Interviewer: The binder covers a broad surface of a eukaryotic D-aminoacyl-tRNA deacylase, made of exposed strands and a neighbouring patch rich in phenylalanine.

The target sequence is: MRAVIQRVTSANVTVNSQKISSISQGLVVFIGINKDDTIMDVDNLVKTIAKLRIFDELKDGEQKRWRQTIKDIQGEILCISQFTLQAKLKKSKPDFHTAAKGPEAKILYTEILNGLQKILGEDKIKDGVFGAMMKVHLVNDGPVTINYDTRL

The starting minibinder, 71 residues long, is: GRALTITEGPDAVLDMVAELAGLPGLYELPAPPASDKRRQRVTLELFSVEPDDPEEALEAARIRAVIEDVD

In silico complex, binder last:
């Protein structure tokens, strides 16, 4: 399971020019589900996101670099499914055969949302529209980008 | 699991787009803003699931990103 984790001051998703969801400070997490992923990969990703210390702490007037988690800052997460994170080259062409198909991908994607909601609260976890063309609007913070793979 | 990359600073926005594309040449970027490296507005056009038709899958894999200064 691949993830791209982006630190943001804000983000939202639009579909057909309608805002579907929005977050303030936190993370946008782009998720590419592999056809061979299981609930163990879900659990791995959820725990990794929850424990990730990439937020600064203001303590005694000093900025302490990367001391806090998403939970510590009471931050929000916007999750986006993105199959191209499973891209490969086959005969010098893009190939996505290792990406989970829509129904299987949706099951595991829903389990990721549920896992994050258990840790952060239901109101802290937002998503787009599964299977839609989406516009993701974000304001970078840092910027900070983490590229992660549960399978390695 | 493993972090493949951890990128901070101006290049992180380009790393985000490149990773989302999954392959070189599946994305189009304007030149990055020169003046504010900590915060940029980014707009991404994404399709969340691979279409069943391979030709549709290639088109859906195209990522368009717009990067703007924050006022």
């Amino acid at each position: 399971m691949r993830a791209v984790i982006q630190r943001v001051t804000s983000a939202n998703v639009t579909v057909n020019s309608q805002k579907i969801s929005s977050i303030s400070q936190g993370l946008v997490v782009f998720i590419g589900i592999n056809k061979d992923d299981t609930i163990m990969d879900v659990d791995n990703l959820v725990k990794t996101i929850a424990k990730l210390r990439i937020f600064d702490e203001l303590k005694d007037g000093e900025q302490k670099r990367w001391r806090q988690t998403i939970k510590d800052i009471q931050g929000e997460i916007l999750c986006i499914s993105q199959f191209t994170l499973q891209a490969k080259l086959k005969k010098s062409k893009p190939d996505f055969h290792t990406a989970a198909k829509g129904p299987e991908a949706k099951i595991l994607y829903t389990e990721i949302l549920n896992g994050l909601q258990k840790i952060l609260g239901e109101d802290k976890i937002k998503d787009g529209v599964f299977g839609a063309m989406m516009k993701v609007h974000l304001v970078n913070d840092g910027p900070v980008t983490i590229n992660y793979d549960t399978r390695l | 699991g493993r972090a493949l990359t951890i990128t901070e600073g101006p290049d992180a926005v380009l790393d985000m787009v490149a990773e989302l594309a999954g392959l070189p040449g599946l994305y189009e970027l304007p030149a990055p803003p020169a003046s504010d490296k900590r915060r940029q507005r980014v707009t991404l056009e994404l399709f969340s699931v691979e279409p069943d038709d391979p030709e549709e899958a290639l088109e859906a894999a195209r990522i368009r990103a717009v990067i703007e200064d924050v006022d």

How do they fit together?

Designer: The binder's first and third strands pair with target strands, while its helices and loops cover nearby side chains. All structures here are modelled, so every effect on binding is a prediction, not a measurement.

Interviewer: What does Leu44Lys/Phe47Met do, in the binder's third strand and the following loop?

Designer: It is predicted to bind far worse than the start. Binder Leu44 originally rests on target Phe30, and Phe47 on target Ala132 and Met133. The variant cannot be placed reliably, so its contacts are unknown. Burying a charged lysine may be costly, but the edits are not separated.

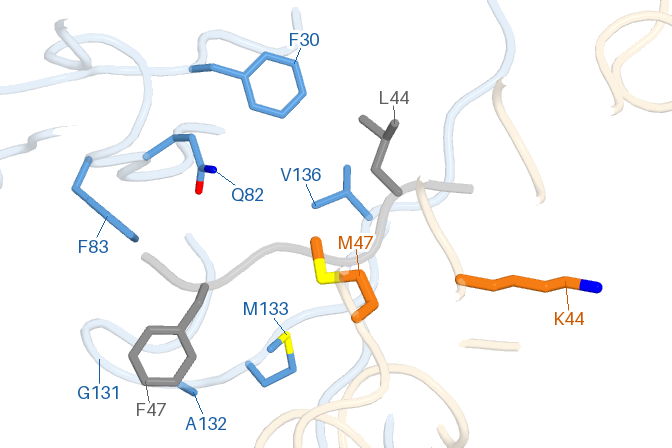
Leu44Lys/Phe47Met laid onto the earlier pose near target Phe30, Ala132 and Met133, with old side chains gray, new ones orange and target residues blue. Only one of the repeated predictions is pictured each time, with dashes for its possible hydrogen bonds; the text counts only contacts that most of the models share.

Interviewer: And Glu19Arg/Val70Phe, in the first helix and the tail?

Designer: The pair is predicted to be neutral, so the start remains the current lead. Arginine stays against target Asn147 but loses glutamate's hydrogen bond to it and the salt bridge to target Arg2. Phenylalanine settles against target Val139, which valine only grazes. These changes may cancel, or each may matter little.

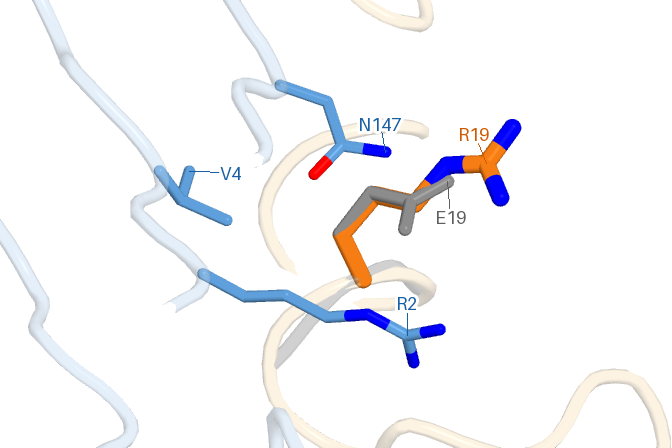
Glu19Arg beside target Arg2, Val4 and Asn147.

Interviewer: What about Val49Glu, in the loop after the third strand?

Designer: It is level with the current lead by the score and is not kept. Glutamate retains valine's contacts with target Gly102 and Phe130, though not Gly131. Its carbon stem can probably stand in for valine.

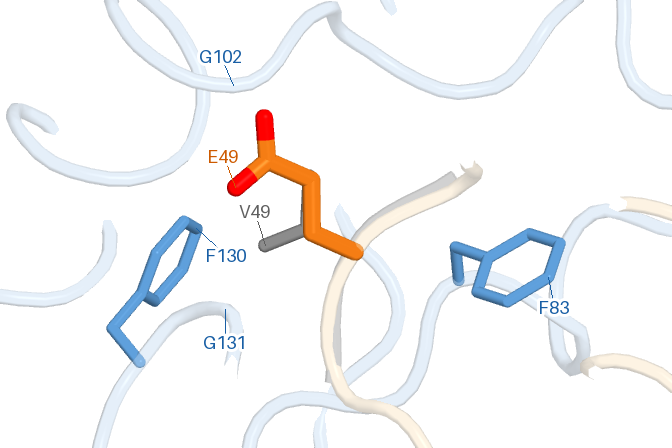
Val49Glu near target Gly102, Phe130 and Gly131.

Interviewer: How does Val42Leu/Val49Phe fare?

Designer: It is predicted to be harmless, without earning a place. In the third strand, leucine keeps valine's backbone bond and packing with target Leu138. Phenylalanine meets target Gly102, Phe130 and Gly131, as valine does, so the larger side chains find no new partners.

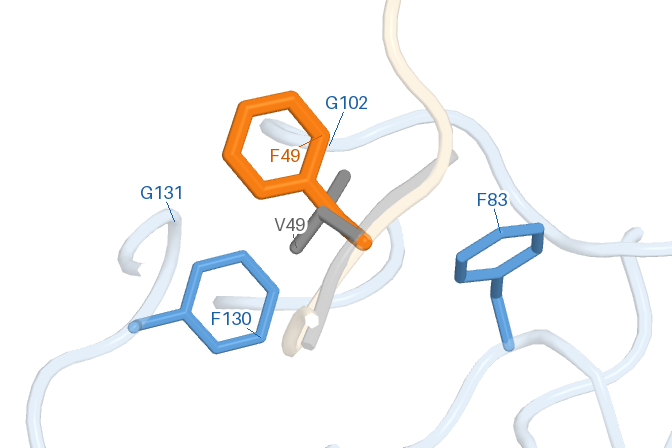
Val49Phe near target Gly102, Phe130 and Gly131.

Interviewer: What happens with Glu50Leu, one step along the loop?

Designer: This variant is predicted to bind better and becomes the current lead. Both side chains lie against target Phe83 and Phe96, but leucine gives up a salt bridge to target Lys101. I infer that a nonpolar neighbour suits those rings well enough to outweigh the lost charge pair.

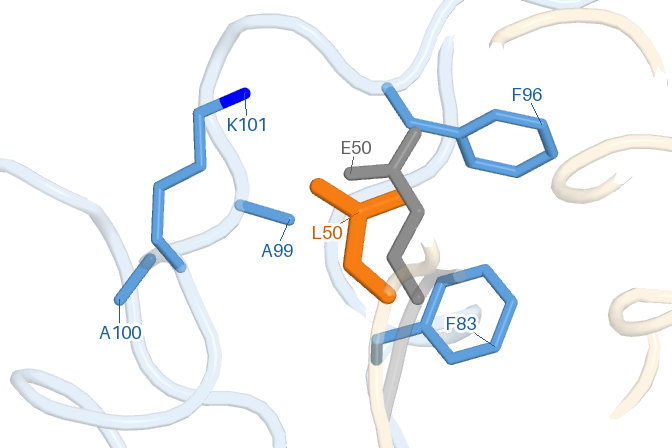
Glu50Leu among target Phe83, Phe96 and Lys101.

Interviewer: On that background, what does Ala3Pro/Val49Glu do?

Designer: It is predicted to be beneficial, and both edits carry forward. Just before the first strand, proline keeps alanine's backbone bond with target Asp149 and adds contact with target Leu152. Glutamate reaches target Gly102 as well as Phe130 and Gly131. The earlier neutral result for Val49Glu points toward proline, which may stiffen the chain's end, but the background differs and proline is not isolated.

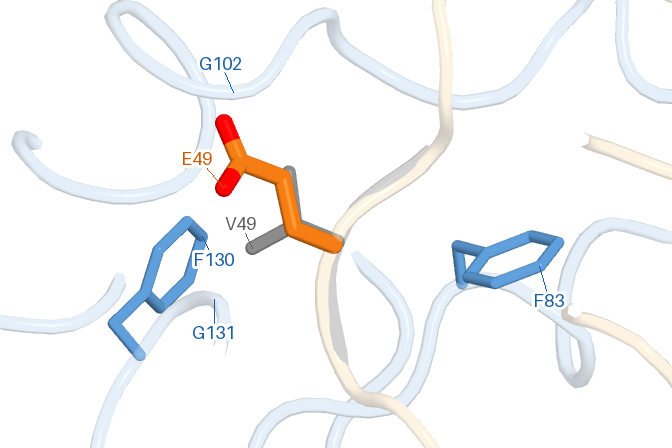
Val49Glu with target Phe83, Gly102, Phe130 and Gly131.

Interviewer: What about Leu44Val/Ala61Val, in the third strand and second helix?

Designer: That is far inferior by the score and is dropped. The shorter Val44 keeps the backbone bond to target Val136 but no longer reaches target Phe30. Val61 adds target Thr84 to alanine's partners, Phe83 and Phe96. A cavity at 44, crowding at 61, or both could be responsible.

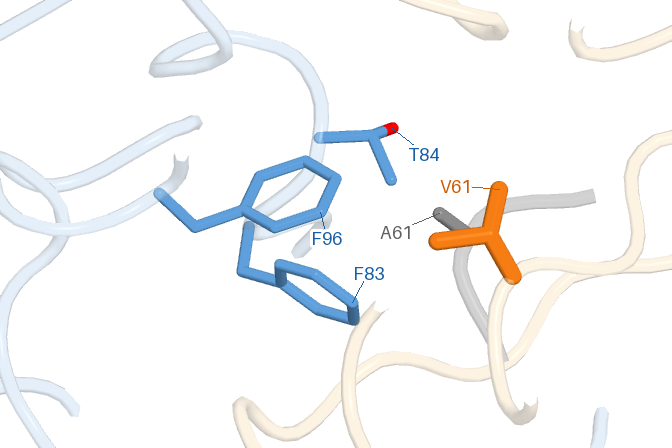
Ala61Val beside target Phe83, Thr84 and Phe96.

Interviewer: And Val13Thr/Pro30Lys, in the first helix and second strand?

Designer: Predicted binding is far better, making this the current lead. Valine only brushes target Asn140, whereas threonine, similar in size but bearing a hydroxyl, hydrogen bonds to it. Nearby, binder Met16 gains contact with target Val4 and Leu138. Neither residue at 30 touches the target consistently. The new bond is a plausible cause, although Lys30 could act through the binder's own fold.

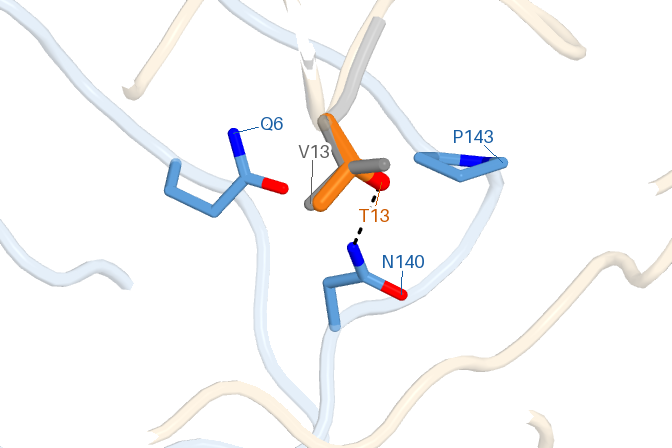
Val13Thr near target Gln6, Asn140 and Pro143.

Interviewer: What does Glu19Gln do?

Designer: It is predicted to be neutral, and glutamate stays. Glutamine replaces the salt bridge to target Arg2 with a hydrogen bond, still bonds to target Asn147, and touches target Val4. A negative charge seems dispensable here.

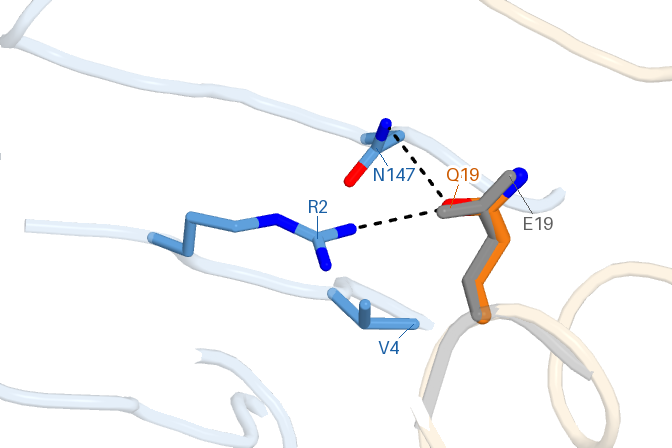
Glu19Gln beside target Arg2, Val4 and Asn147.

Interviewer: How about two loop edits, Leu23Arg/Arg39His?

Designer: Together they are predicted to be harmful, so neither is kept. Leucine nestles among target Ala87, Lys88, Leu89 and Pro94, while arginine retains only Lys88, although binder Pro24 takes up some of that surface. Position 39 moves from target Thr9 to Asp141. A positive side chain probably suits leucine's largely nonpolar site poorly, but histidine may share the blame.

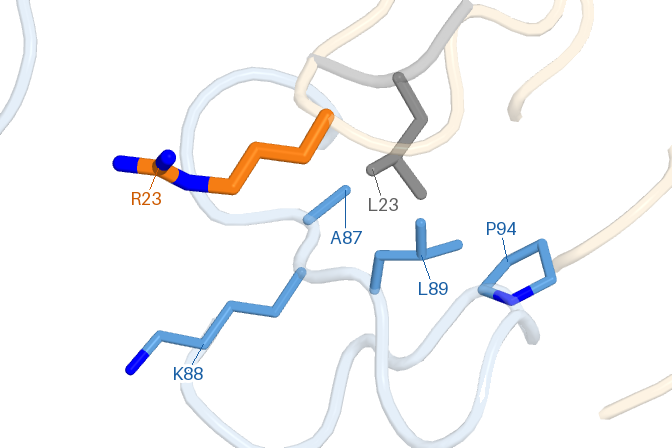
Leu23Arg among target Ala87, Lys88, Leu89 and Pro94.

Interviewer: What comes of Ile6Trp/Leu44Asn, in the first and third strands?

Designer: The variant is predicted to bind far worse and is discarded. In the current lead, Ile6 lies against target Trp66 and Ile146, and Leu44 against target Phe30. No dependable arrangement emerges after the edits. Tryptophan may be too bulky, or asparagine too polar for an aromatic neighbour.

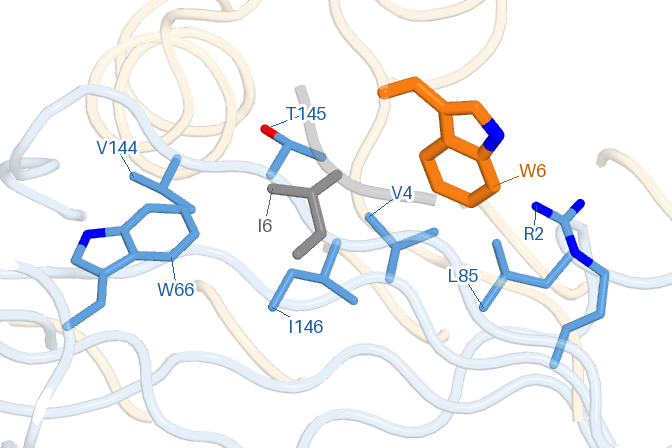
Ile6Trp laid onto the earlier pose near target Trp66 and Ile146.

Interviewer: And Glu49Ala?

Designer: That edit is predicted to be deleterious, so glutamate remains. It covers target Gly102, Phe130 and Gly131, whereas alanine only skims the area. Since valine and glutamate perform alike earlier, lost reach is a likelier explanation than lost charge.

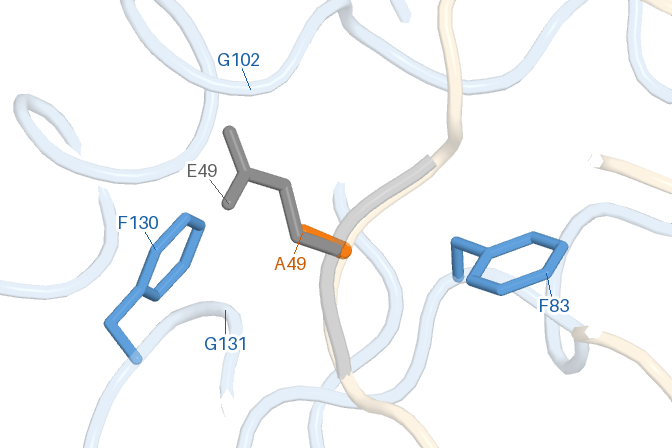
Glu49Ala near target Gly102, Phe130 and Gly131.

Interviewer: What about Glu19Asp/Glu49Tyr?

Designer: By the score it is inferior, and the current lead stands. The shorter aspartate keeps its bond to target Asn147 but loses the salt bridge to target Arg2. Tyrosine keeps glutamate's partners and adds target Pro103. Elsewhere, binder Pro3 loses its backbone bond to target Asp149. The contacts leave the cause unclear, since earlier variants tolerate both losing that bridge and placing a ring at 49.

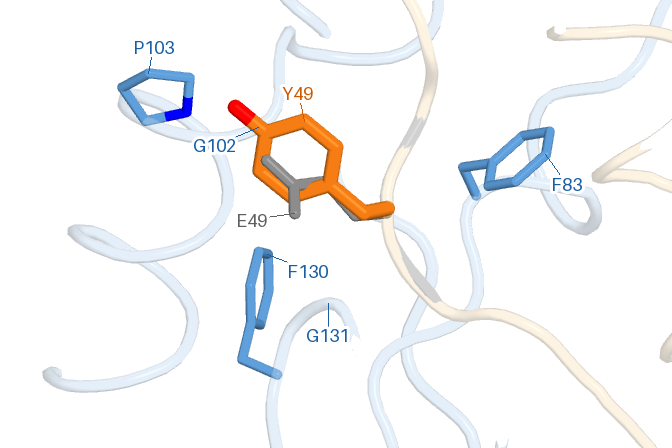
Glu49Tyr near target Gly102, Pro103, Phe130 and Gly131.

Interviewer: How does Leu50Phe compare?

Designer: It is predicted to bind worse, so leucine stays. Phenylalanine still meets target Phe83 and Phe96 but trades Ala99 for Lys101. Despite some gains elsewhere, binder Leu20 loses contact with target Gln82 and Leu85, and binder Phe47 loses its backbone bond to Gln82. The larger ring may push the surrounding interface out of place.

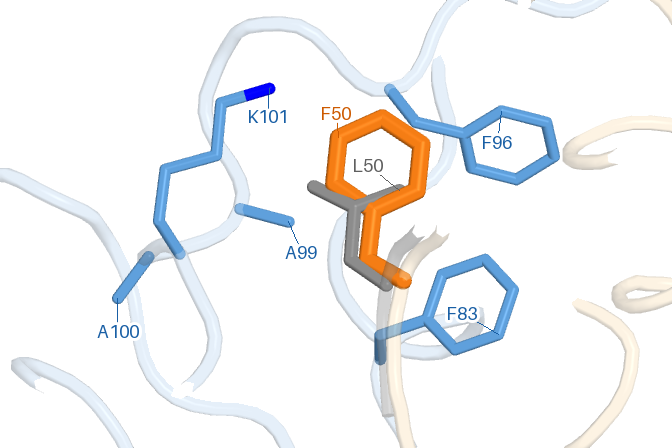
Leu50Phe among target Phe83, Phe96, Ala99 and Lys101.

Interviewer: What does Phe47Tyr/Ala61Val do?

Designer: This pair is predicted to be harmful and is set aside. Tyrosine keeps only target Met133, losing phenylalanine's contacts with Gly131 and Ala132 and its backbone bond to Gln82. Valine keeps target Phe83 but loses Phe96. Both edits add bulk where the fit may already be snug, though neither is isolated.

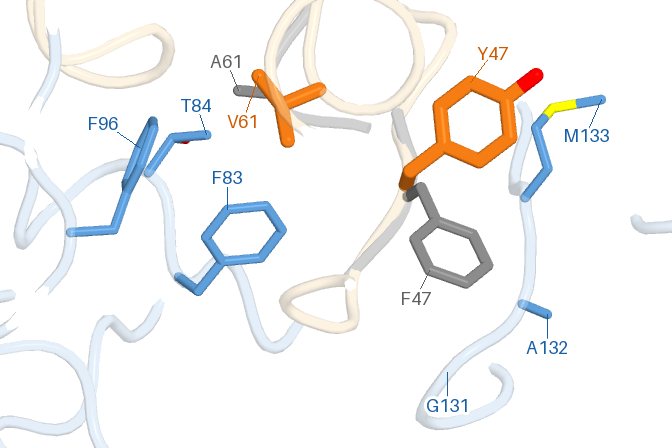
Phe47Tyr/Ala61Val near target Phe83, Phe96, Gly131, Ala132 and Met133.

Interviewer: And Arg41Lys/Leu50Ser?

Designer: It is predicted to bind worse and is not adopted. In the third strand, either residue at 41 hardly reaches target Leu138 and Val139. Serine retains target Phe83 but loses leucine's contacts with Phe96 and Ala99. Reduced nonpolar cover is the likelier cause, though the lysine edit cannot be excluded.

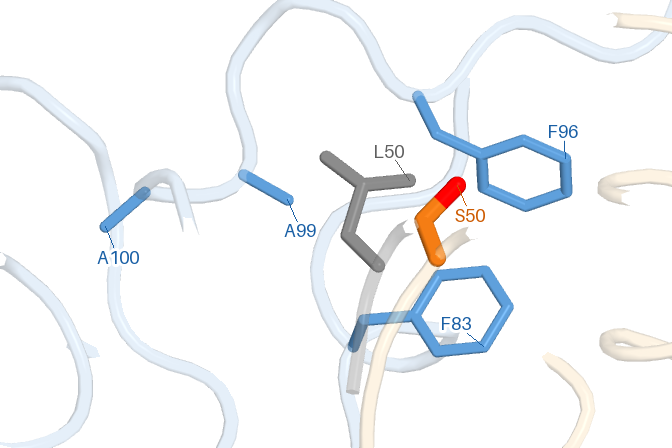
Leu50Ser beside target Phe83, Phe96 and Ala99.

Interviewer: Which design comes out best overall?

Designer: The one carrying Ala3Pro/Val13Thr/Pro30Lys/Val49Glu/Glu50Leu. It is predicted to bind far better than the start, and its interface is modelled with confidence.

Its sequence is: GRPLTITEGPDATLDMVAELAGLPGLYELKAPPASDKRRQRVTLELFSELPDDPEEALEAARIRAVIEDVD

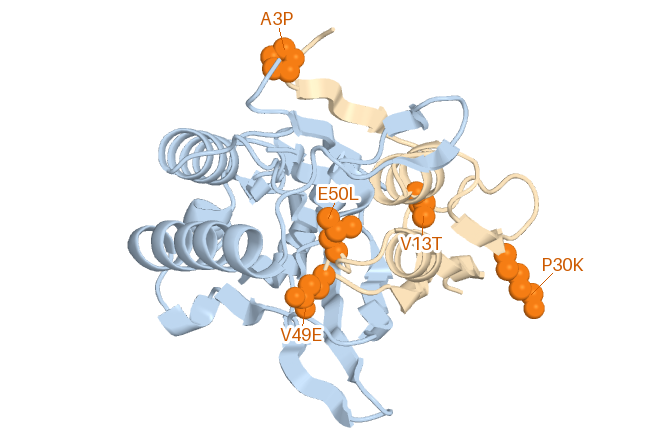
The whole final complex, with the target pale blue, the binder pale orange and side chains that differ from the start as orange spheres.

Interviewer: So what does this target want from a binder?

Designer: The predictions favor paired strands supported by closely fitting nonpolar side chains. Binder positions 5 and 7 make backbone bonds with target Asn147 and Thr145, while 40, 42, 44 and 46 pair along the target stretch from Asn140 to Met134.

Around that frame, they favor leucine at binder position 50, against target Phe83 and Phe96, and something larger than alanine at 49. Evidence from paired edits, which is less certain, supports binder Leu44 on target Phe30, Leu23 by target Leu89 and Pro94, and Ile6 by target Trp66. It also supports keeping binder Phe47 and a small Ala61, with proline at 3 and threonine at 13 to bond with target Asn140. Position 19 accepts an uncharged polar side chain.

They disfavor glutamate or a bulky ring at 50 and, more tentatively, serine there, arginine at 23, and shorter or polar residues at 44. On this surface, predicted binding seems to depend more on nonpolar fit than on preserving salt bridges.